# A minibinder against a Caldanaerobius methyltransferase

The target was methylated-DNA--protein-cysteine methyltransferase from Caldanaerobius.

Target sequence: MFFISTMETVIGKIYIASSSKGLSKISFDSDEFRKWLEGRGKEWKYDESKNLEVARQLNDYFNGALKKFEVDLDIVTTDFQRSVYDVLMKVPYGQLVSYKDIAVSIHCPRACRAVGGAVHRNPVPIIVPCHRVINSNGTIGGFAYDIDLKKKLLRIEGVVL

Starting minibinder: SIFNNLFTNPEATRRLFRLAEREGKRRERERGLTPEEEAALRLIRAALRSGDFKATYMEMSQKERRVFYRRVAEALQ

In silico complex, binder last:
């Protein structure tokens, strides 16, 4: 069972899905969120109360009142993805890493393109901070959504590229 | 969401803190409070006295902020 809700933010509408075990999905796009729900093959219902703590932390983040998330996750990952996301979750607010830095950190220094794929497929952006990953040459790199959303998240954190 | 305008409208912000205070006092009478709930209520009251809502909220721990949000949500049921 997924419990879904939406919230309005300075970056637009955010779509949230949680299970009884934790946060499973954040999306910035209604069609992508619907397709994700349909692809899970589980029942879902609208219940904002089940996402109240996640919504509070996101709201505090957008208001500059929170720099570190404390959220239990219930996400489906490969072992490779899990290793990438564990490194990402250690990248502090307002700091950046490269795809190469992550590849080195997980002991797969030749796996930069695979790291990029894992970062792109992140089911819980902001919480797992894929927006903090850039190219080694200092350019912004890709993003699963509109690149302007990545820029806005970085600007919230005091980072201008 | 009722929290979207937290700290952008002083009257709306005060209203949220009053709701949280009323619900916190109600629960205190019914079953007492945990240490975290007591700390949150103390800060809520301090904010209502001073009018310094944003500064007080920023001083709250994550657990105290969780209590604040929960009390407001419960008060509006």
């Amino acid at each position: 069972m997924f419990f879904i809700s939406t919230m309005e933010t300075v970056i637009g509408k955010i779509y949230i899905a949680s299970s009884s075990k934790g946060l499973s999905k954040i999306s910035f796009d209604s069609d992508e969120f619907r397709k994700w729900l349909e692809g899970r093959g589980k029942e879902w219902k609208y219940d904002e109360s089940k996402n109240l703590e996640v919504a509070r932390q996101l709201n505090d983040y957008f208001n500059g009142a929170l720099k570190k998330f404390e959220v239990d996750l219930d996400i489906v990952t490969t072992d490779f993805q899990r290793s990438v996301y564990d490194v990402l979750m250690k990248v502090p607010y307002g700091q950046l890493v490269s795809y190469k830095d992550i590849a080195v950190s997980i002991h797969c220094p030749r796996a930069c393109r695979a790291v990029g794929g894992a970062v792109h497929r992140n089911p819980v952006p902001i919480i797992v901070p894929c927006h903090r990953v850039i190219n080694s040459n200092g350019t912004i790199g890709g993003f699963a959504y509109d690149i302007d959303l990545k820029k806005k998240l970085l600007r919230i954190e005091g980072v201008v590229l | 969401s009722i929290f979207n305008n937290l700290f952008t409208n002083p009257e709306a912000t005060r209203r949220l803190f009053r709701l949280a205070e009323r619900e916190g006092k109600r629960r205190e009478r019914e079953r007492g409070l945990t240490p975290e709930e007591e700390a949150a209520l103390r800060l809520i009251r301090a904010a209502l006295r001073s009018g310094d809502f944003k500064a007080t909220y920023m001083e709250m721990s994550q657990k105290e902020r969780r209590v604040f949000y929960r009390r407001v949500a419960e008060a509006l049921q």

Every structure and every change in binding here came from a computed prediction of the variant's interface, not from measurement.

## The N-terminal loop and the helices

Our first candidate was F3V/Y57R, and what it did to predicted binding, relative to the starting design, was reduce it sharply. The binder's Y57, in helix 3, had lain against the target's D60 and hydrogen-bonded to it, while F3, in the N-terminal loop, only grazed the target's L52 and N59. The variant could not be placed reliably. Losing the tyrosine was the likelier cause, but the two substitutions were not separated.

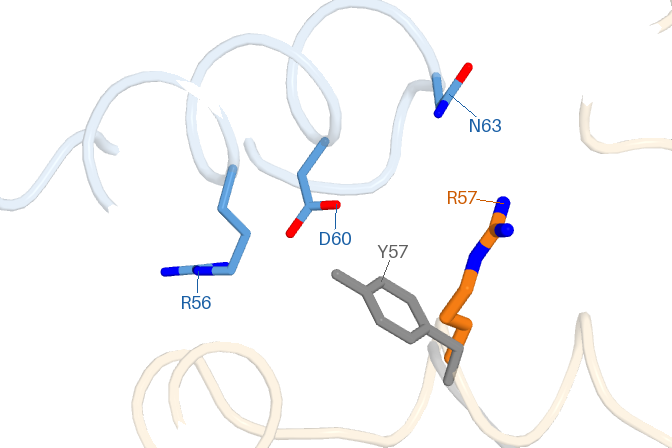
Y57R laid onto the earlier pose near target R56, D60 and N63, with the old side chain gray, the new one orange and target residues blue. Throughout, dashed lines are the polar contacts of just the one model drawn; the description keeps to bonds found in a majority of the models.

After A73F, the modelled interface was plausibly far more stable. The alanine, in binder helix 4, had scarcely reached the target's L52. Phenylalanine rested against target E48, S49 and L52, and the binder's F3 gained packing with target A55, R56 and N59. The ring presumably covered helical surface that a methyl group left exposed. This became the running best.

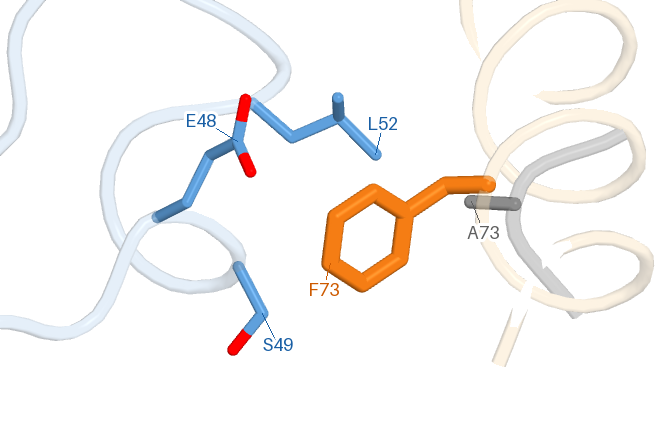
A73F beside target E48, S49 and L52.

The predicted outcome of E28A was a less stable complex. Neither side chain at this helix 1 position kept up any contact with the target. Elsewhere, binder F7 lost its packing with target A65, and binder Q62 its backbone hydrogen bond to target R56. The contacts did not explain how the effect travelled that far.

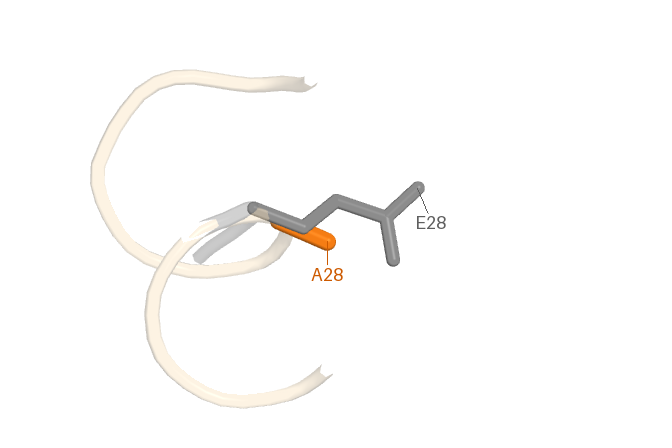
E28A, with no target residue close enough to draw.

## Along helix 4

The verdict on F73S was greatly reduced predicted binding. The binder's ring had covered target E48, S49 and L52, and with serine no dependable arrangement of the complex emerged. A small polar side chain probably could not replace that broad hydrophobic surface.

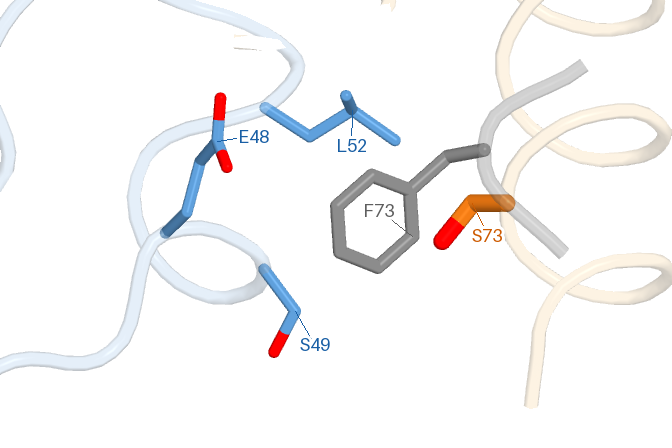
F73S beside target E48, S49 and L52.

What Q62I did to expected binding, relative to the running best, was cut it severely. The binder's Q62 had hydrogen-bonded to target R56 through both side chain and backbone, and the variant's position on the target was uncertain. Isoleucine has no side-chain acceptor to offer an arginine, which suggested that the amide mattered.

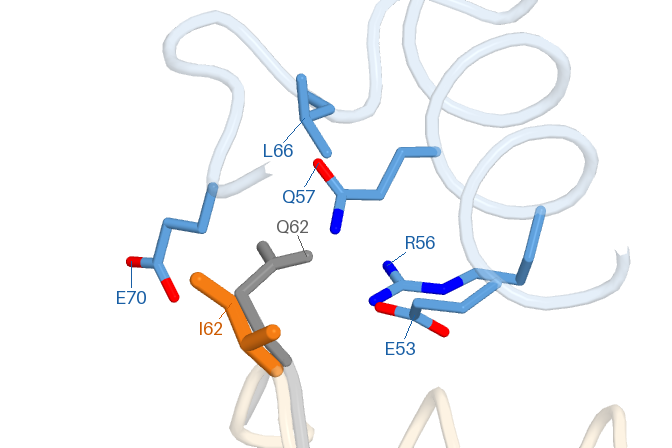
Q62I laid onto the earlier pose, near target E53, R56 and Q57.

With R70W, the computed interface was plausibly much less stable. The binder's arginine had leaned on target L52, whereas the tryptophan variant gave no trustworthy placement. So an aromatic ring, helpful one helical turn away, did not suit this spot. Its bulk or the missing positive charge could have been responsible.

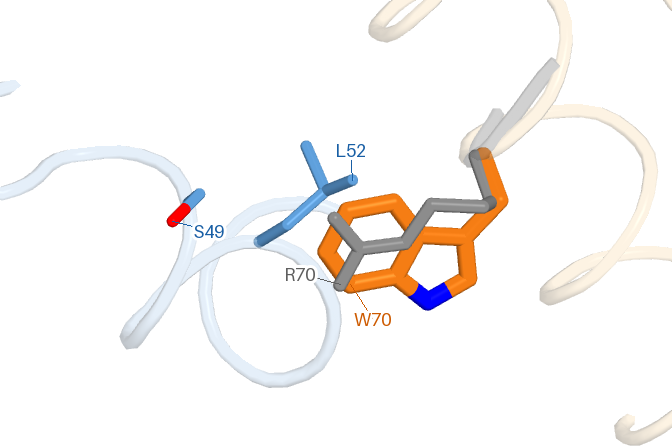
R70W laid onto the earlier pose, near target S49 and L52.

## The N-terminal loop and the polar centre

The outcome of I2P was a complex of about the same predicted stability. The binder's I2 had only brushed target L52, and proline made no lasting contact. Binder N4 picked up target E8, while F3 let go of target A55, R56 and N59. The loop apparently could trade contacts at little cost. The running best kept its isoleucine.

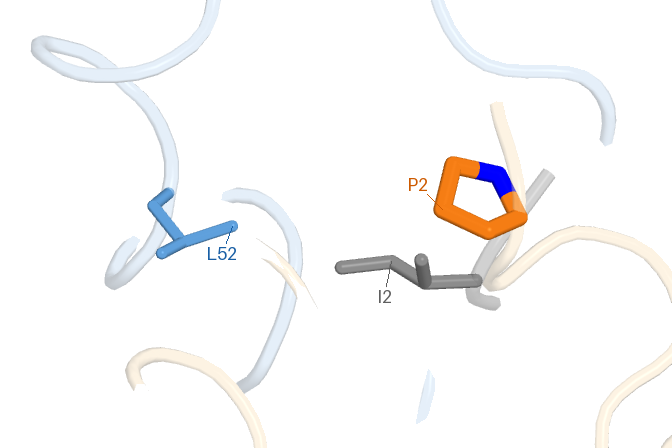
I2P near target L52.

For R65D/R66Y, the verdict was far weaker modelled binding. In helix 4, the binder's R65 had formed a salt bridge with target D60, hydrogen-bonded to the backbone of target A65, and lain against target R56 despite their like charges. Its neighbour R66 had packed and paired with target E53. The variant found no convincing fit. Both salt-bridging groups were gone, and aspartate may have repelled D60, though neither substitution could be blamed alone.

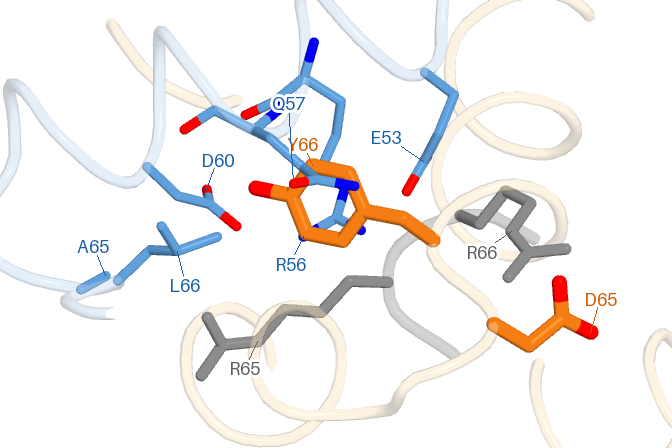
R65D/R66Y laid onto the earlier pose, near target E53, R56, D60 and A65.

What Q62K/R65Q did to predicted binding was lower it steeply. Again the binder could not be positioned with confidence. Lysine brought a positive charge where binder Q62 had accepted hydrogen bonds from target R56, and glutamine could not reproduce binder R65's salt bridge to target D60. Either change might have been enough.

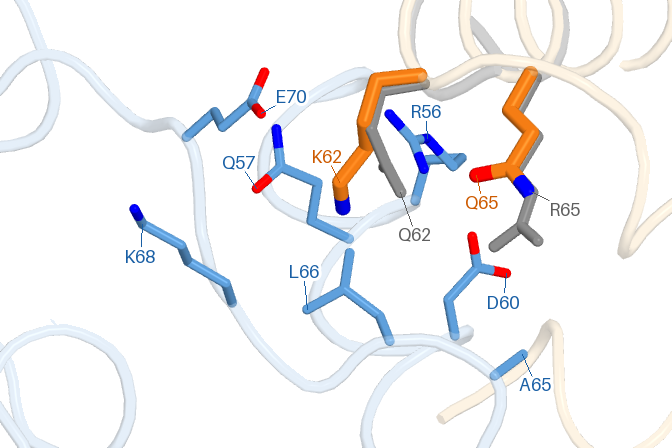
Q62K/R65Q laid onto the earlier pose, near target R56, D60 and A65.

After L6Y, the modelled interface was plausibly far less stable. The leucine, in the binder's loop, had made only glancing contact with target N63. Tyrosine hydrogen-bonded to target D60, but the binder shifted, and its F3 came away from target A55, R56 and N59. Remember that D60 already had binder Y57 and R65 as partners, so the newcomer may have disturbed an existing arrangement.

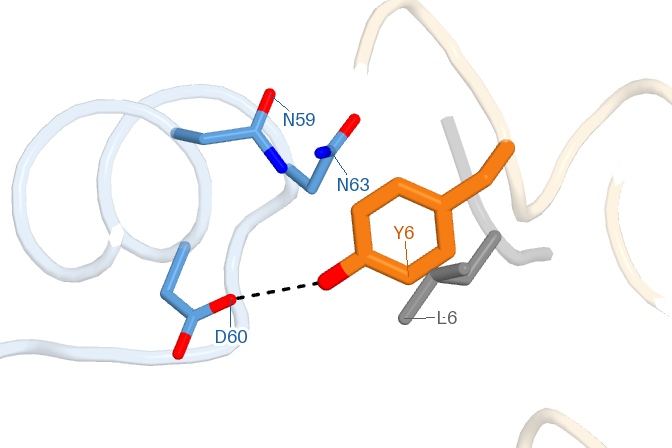
L6Y near target N59, D60 and N63.

## Around the target's L52

The computed outcome of F73T was a destabilized complex. Where the binder's phenylalanine had spanned target E48, S49 and L52, threonine just skimmed L52. Binder K54 gained a hydrogen bond to the backbone of target N63, while F3 lost target A55, R56 and N59. Alanine, serine and threonine had now all fared worse than phenylalanine, which pointed to a need for reach and nonpolar area.

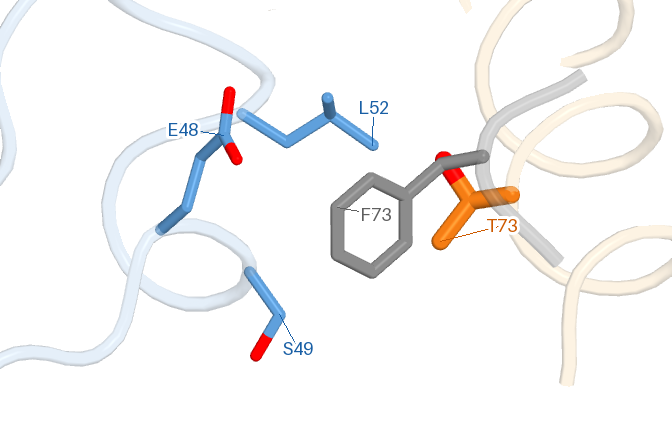
F73T beside target E48, S49 and L52.

The verdict on F3Q was reduced predicted binding. The ring in the binder's loop had touched target L52, A55, R56 and N59, and glutamine retained only N59. Binder F7's packing with target A65 also went, as did binder Q62's backbone hydrogen bond to target R56. A polar amide was probably a poorer match for the leucine and alanine on this face.

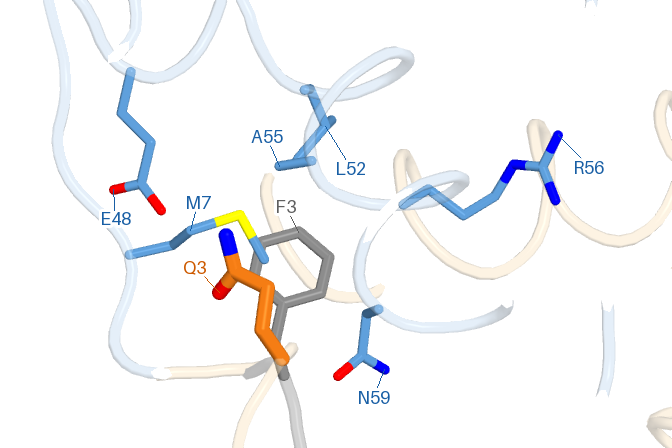
F3Q near target L52, A55, R56 and N59.

What R70E did to expected binding was weaken it drastically. The binder's arginine had rested on target L52, and the glutamate variant had no well-defined bound position. The target's E48 and E53 lay on the same helix, so repulsion was conceivable. Taken with the tryptophan result, this suggested a preference for a flexible, positively charged side chain.

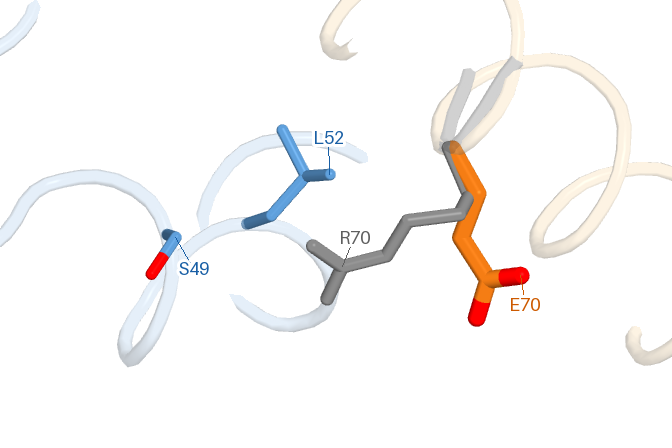
R70E laid onto the earlier pose, near target S49 and L52.

## The rim of the interface and beyond

With F7N, the predicted interface was plausibly as stable as before. The phenylalanine in the binder's loop had sat against target N63 and A65, and asparagine hardly reached N63. That packing seemed to contribute little, a reminder that a visible contact need not be an important one. The substitution was not carried forward.

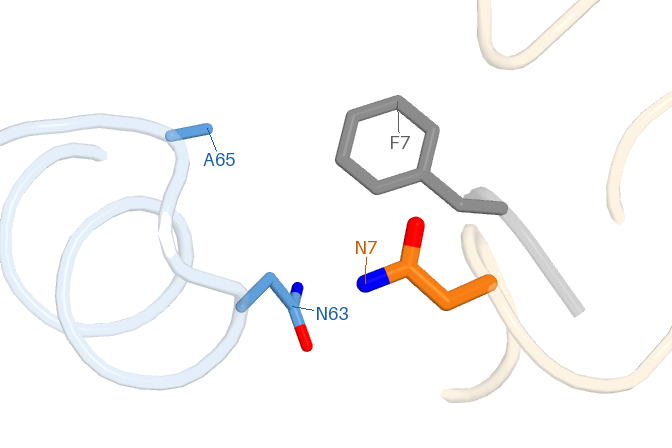
F7N near target N63 and A65.

The modelled outcome of N9D was a more stable complex. Neither residue at this binder loop position held a contact with the target. Elsewhere, binder N4 gained packing with target E8, K54 a hydrogen bond to the backbone of target N63, and Y69 packing with target L52, while F3 released target A55, R56 and N59. Aspartate may have repositioned the loop, but the mechanism was unclear. N9D joined A73F in the running best.

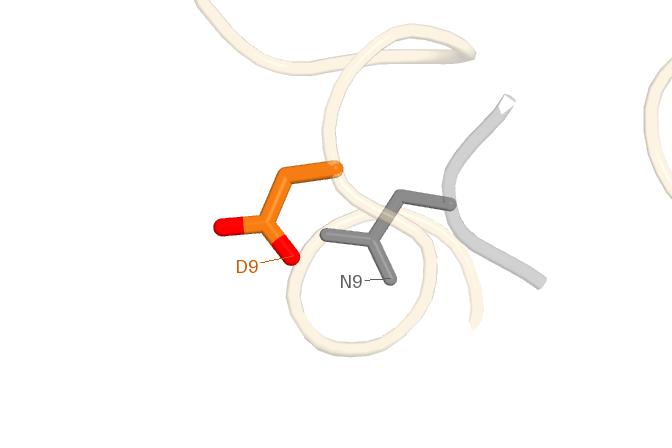
N9D, with no target residue close enough to draw.

On R49K/L76A, the verdict was improved predicted binding. These binder positions, in helices 2 and 4, had no persistent contact with the target before or after. One substitution preserved a positive charge, and the other trimmed a hydrophobic side chain. The contacts did not account for the gain, and neither was tried alone. Both entered the running best.

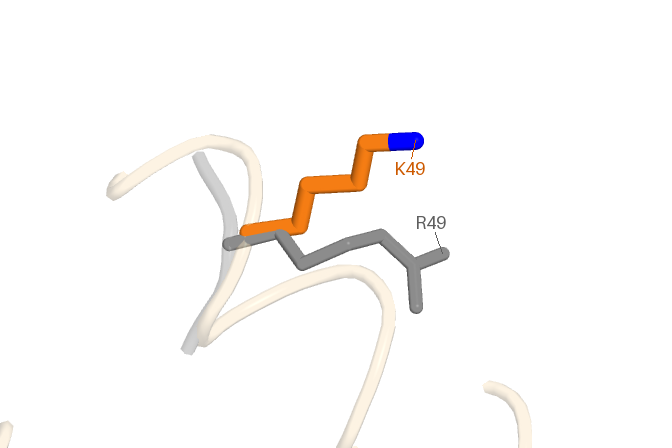
R49K, with no target residue near enough to be shown.

What F7Y/R70A did to computed binding, relative to that running best, was reduce it. By then, binder F7 only grazed target N63. Tyrosine hydrogen-bonded to target D60 and settled against target N63 and A65, while binder position 70 touched target L52 lightly as either residue. Binder N4 lost target E8, K54 lost its hydrogen bond to target N63, and R66 no longer sat close to the like charge of target R56. The extra partner for D60 recalled L6Y, but losing the arginine could equally have been responsible. The pair was dropped.

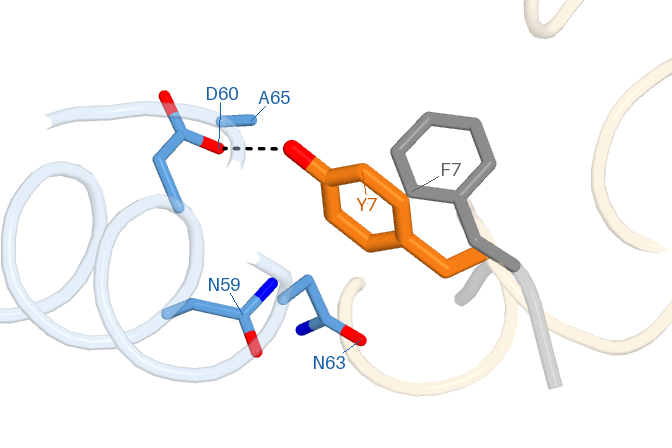
F7Y near target N59, D60, N63 and A65.

## The whole interface

The best design overall carried N9D/R49K/A73F/L76A. It was predicted to bind far better than the starting design, with a confidently modelled interface.

Final sequence: SIFNNLFTDPEATRRLFRLAEREGKRRERERGLTPEEEAALRLIRAALKSGDFKATYMEMSQKERRVFYRRVFEAAQ

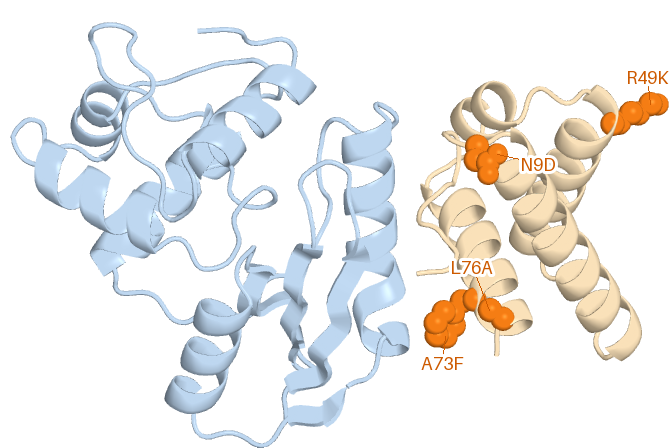
The final complex, with the target pale blue, the binder pale orange and the side chains that differ from the start as orange spheres.

So what did this target want from a binder? The predictions favored a helix laid along the target's helical stretch from E48 to N63, with a large aromatic side chain at binder position 73 covering target E48, S49 and L52. They also favored phenylalanine at binder position 3, which finished against L52, although its wider contacts proved dispensable.

In the polar centre, the favored design offered a hydrogen-bond acceptor, Q62, to target R56, and the arginines R65 and R66 to target D60 and E53. Binder Y57 also hydrogen-bonded to D60. These arginines and this tyrosine were changed only in double substitutions, so their individual importance remained an inference. Binder Y69 lay against target R56 and hydrogen-bonded to N59, while binder N4, K54 and M58 met target E8, N63 and A65 respectively, but none of these was varied.

The predictions argued against small side chains at binder position 73, isoleucine at 62, tryptophan or glutamate in place of arginine at 70, and probably loop tyrosines reaching for target D60. They also responded to binder positions outside the interface, favoring glutamate at 28, aspartate at 9, and K49 together with A76, for reasons that the contacts alone did not reveal.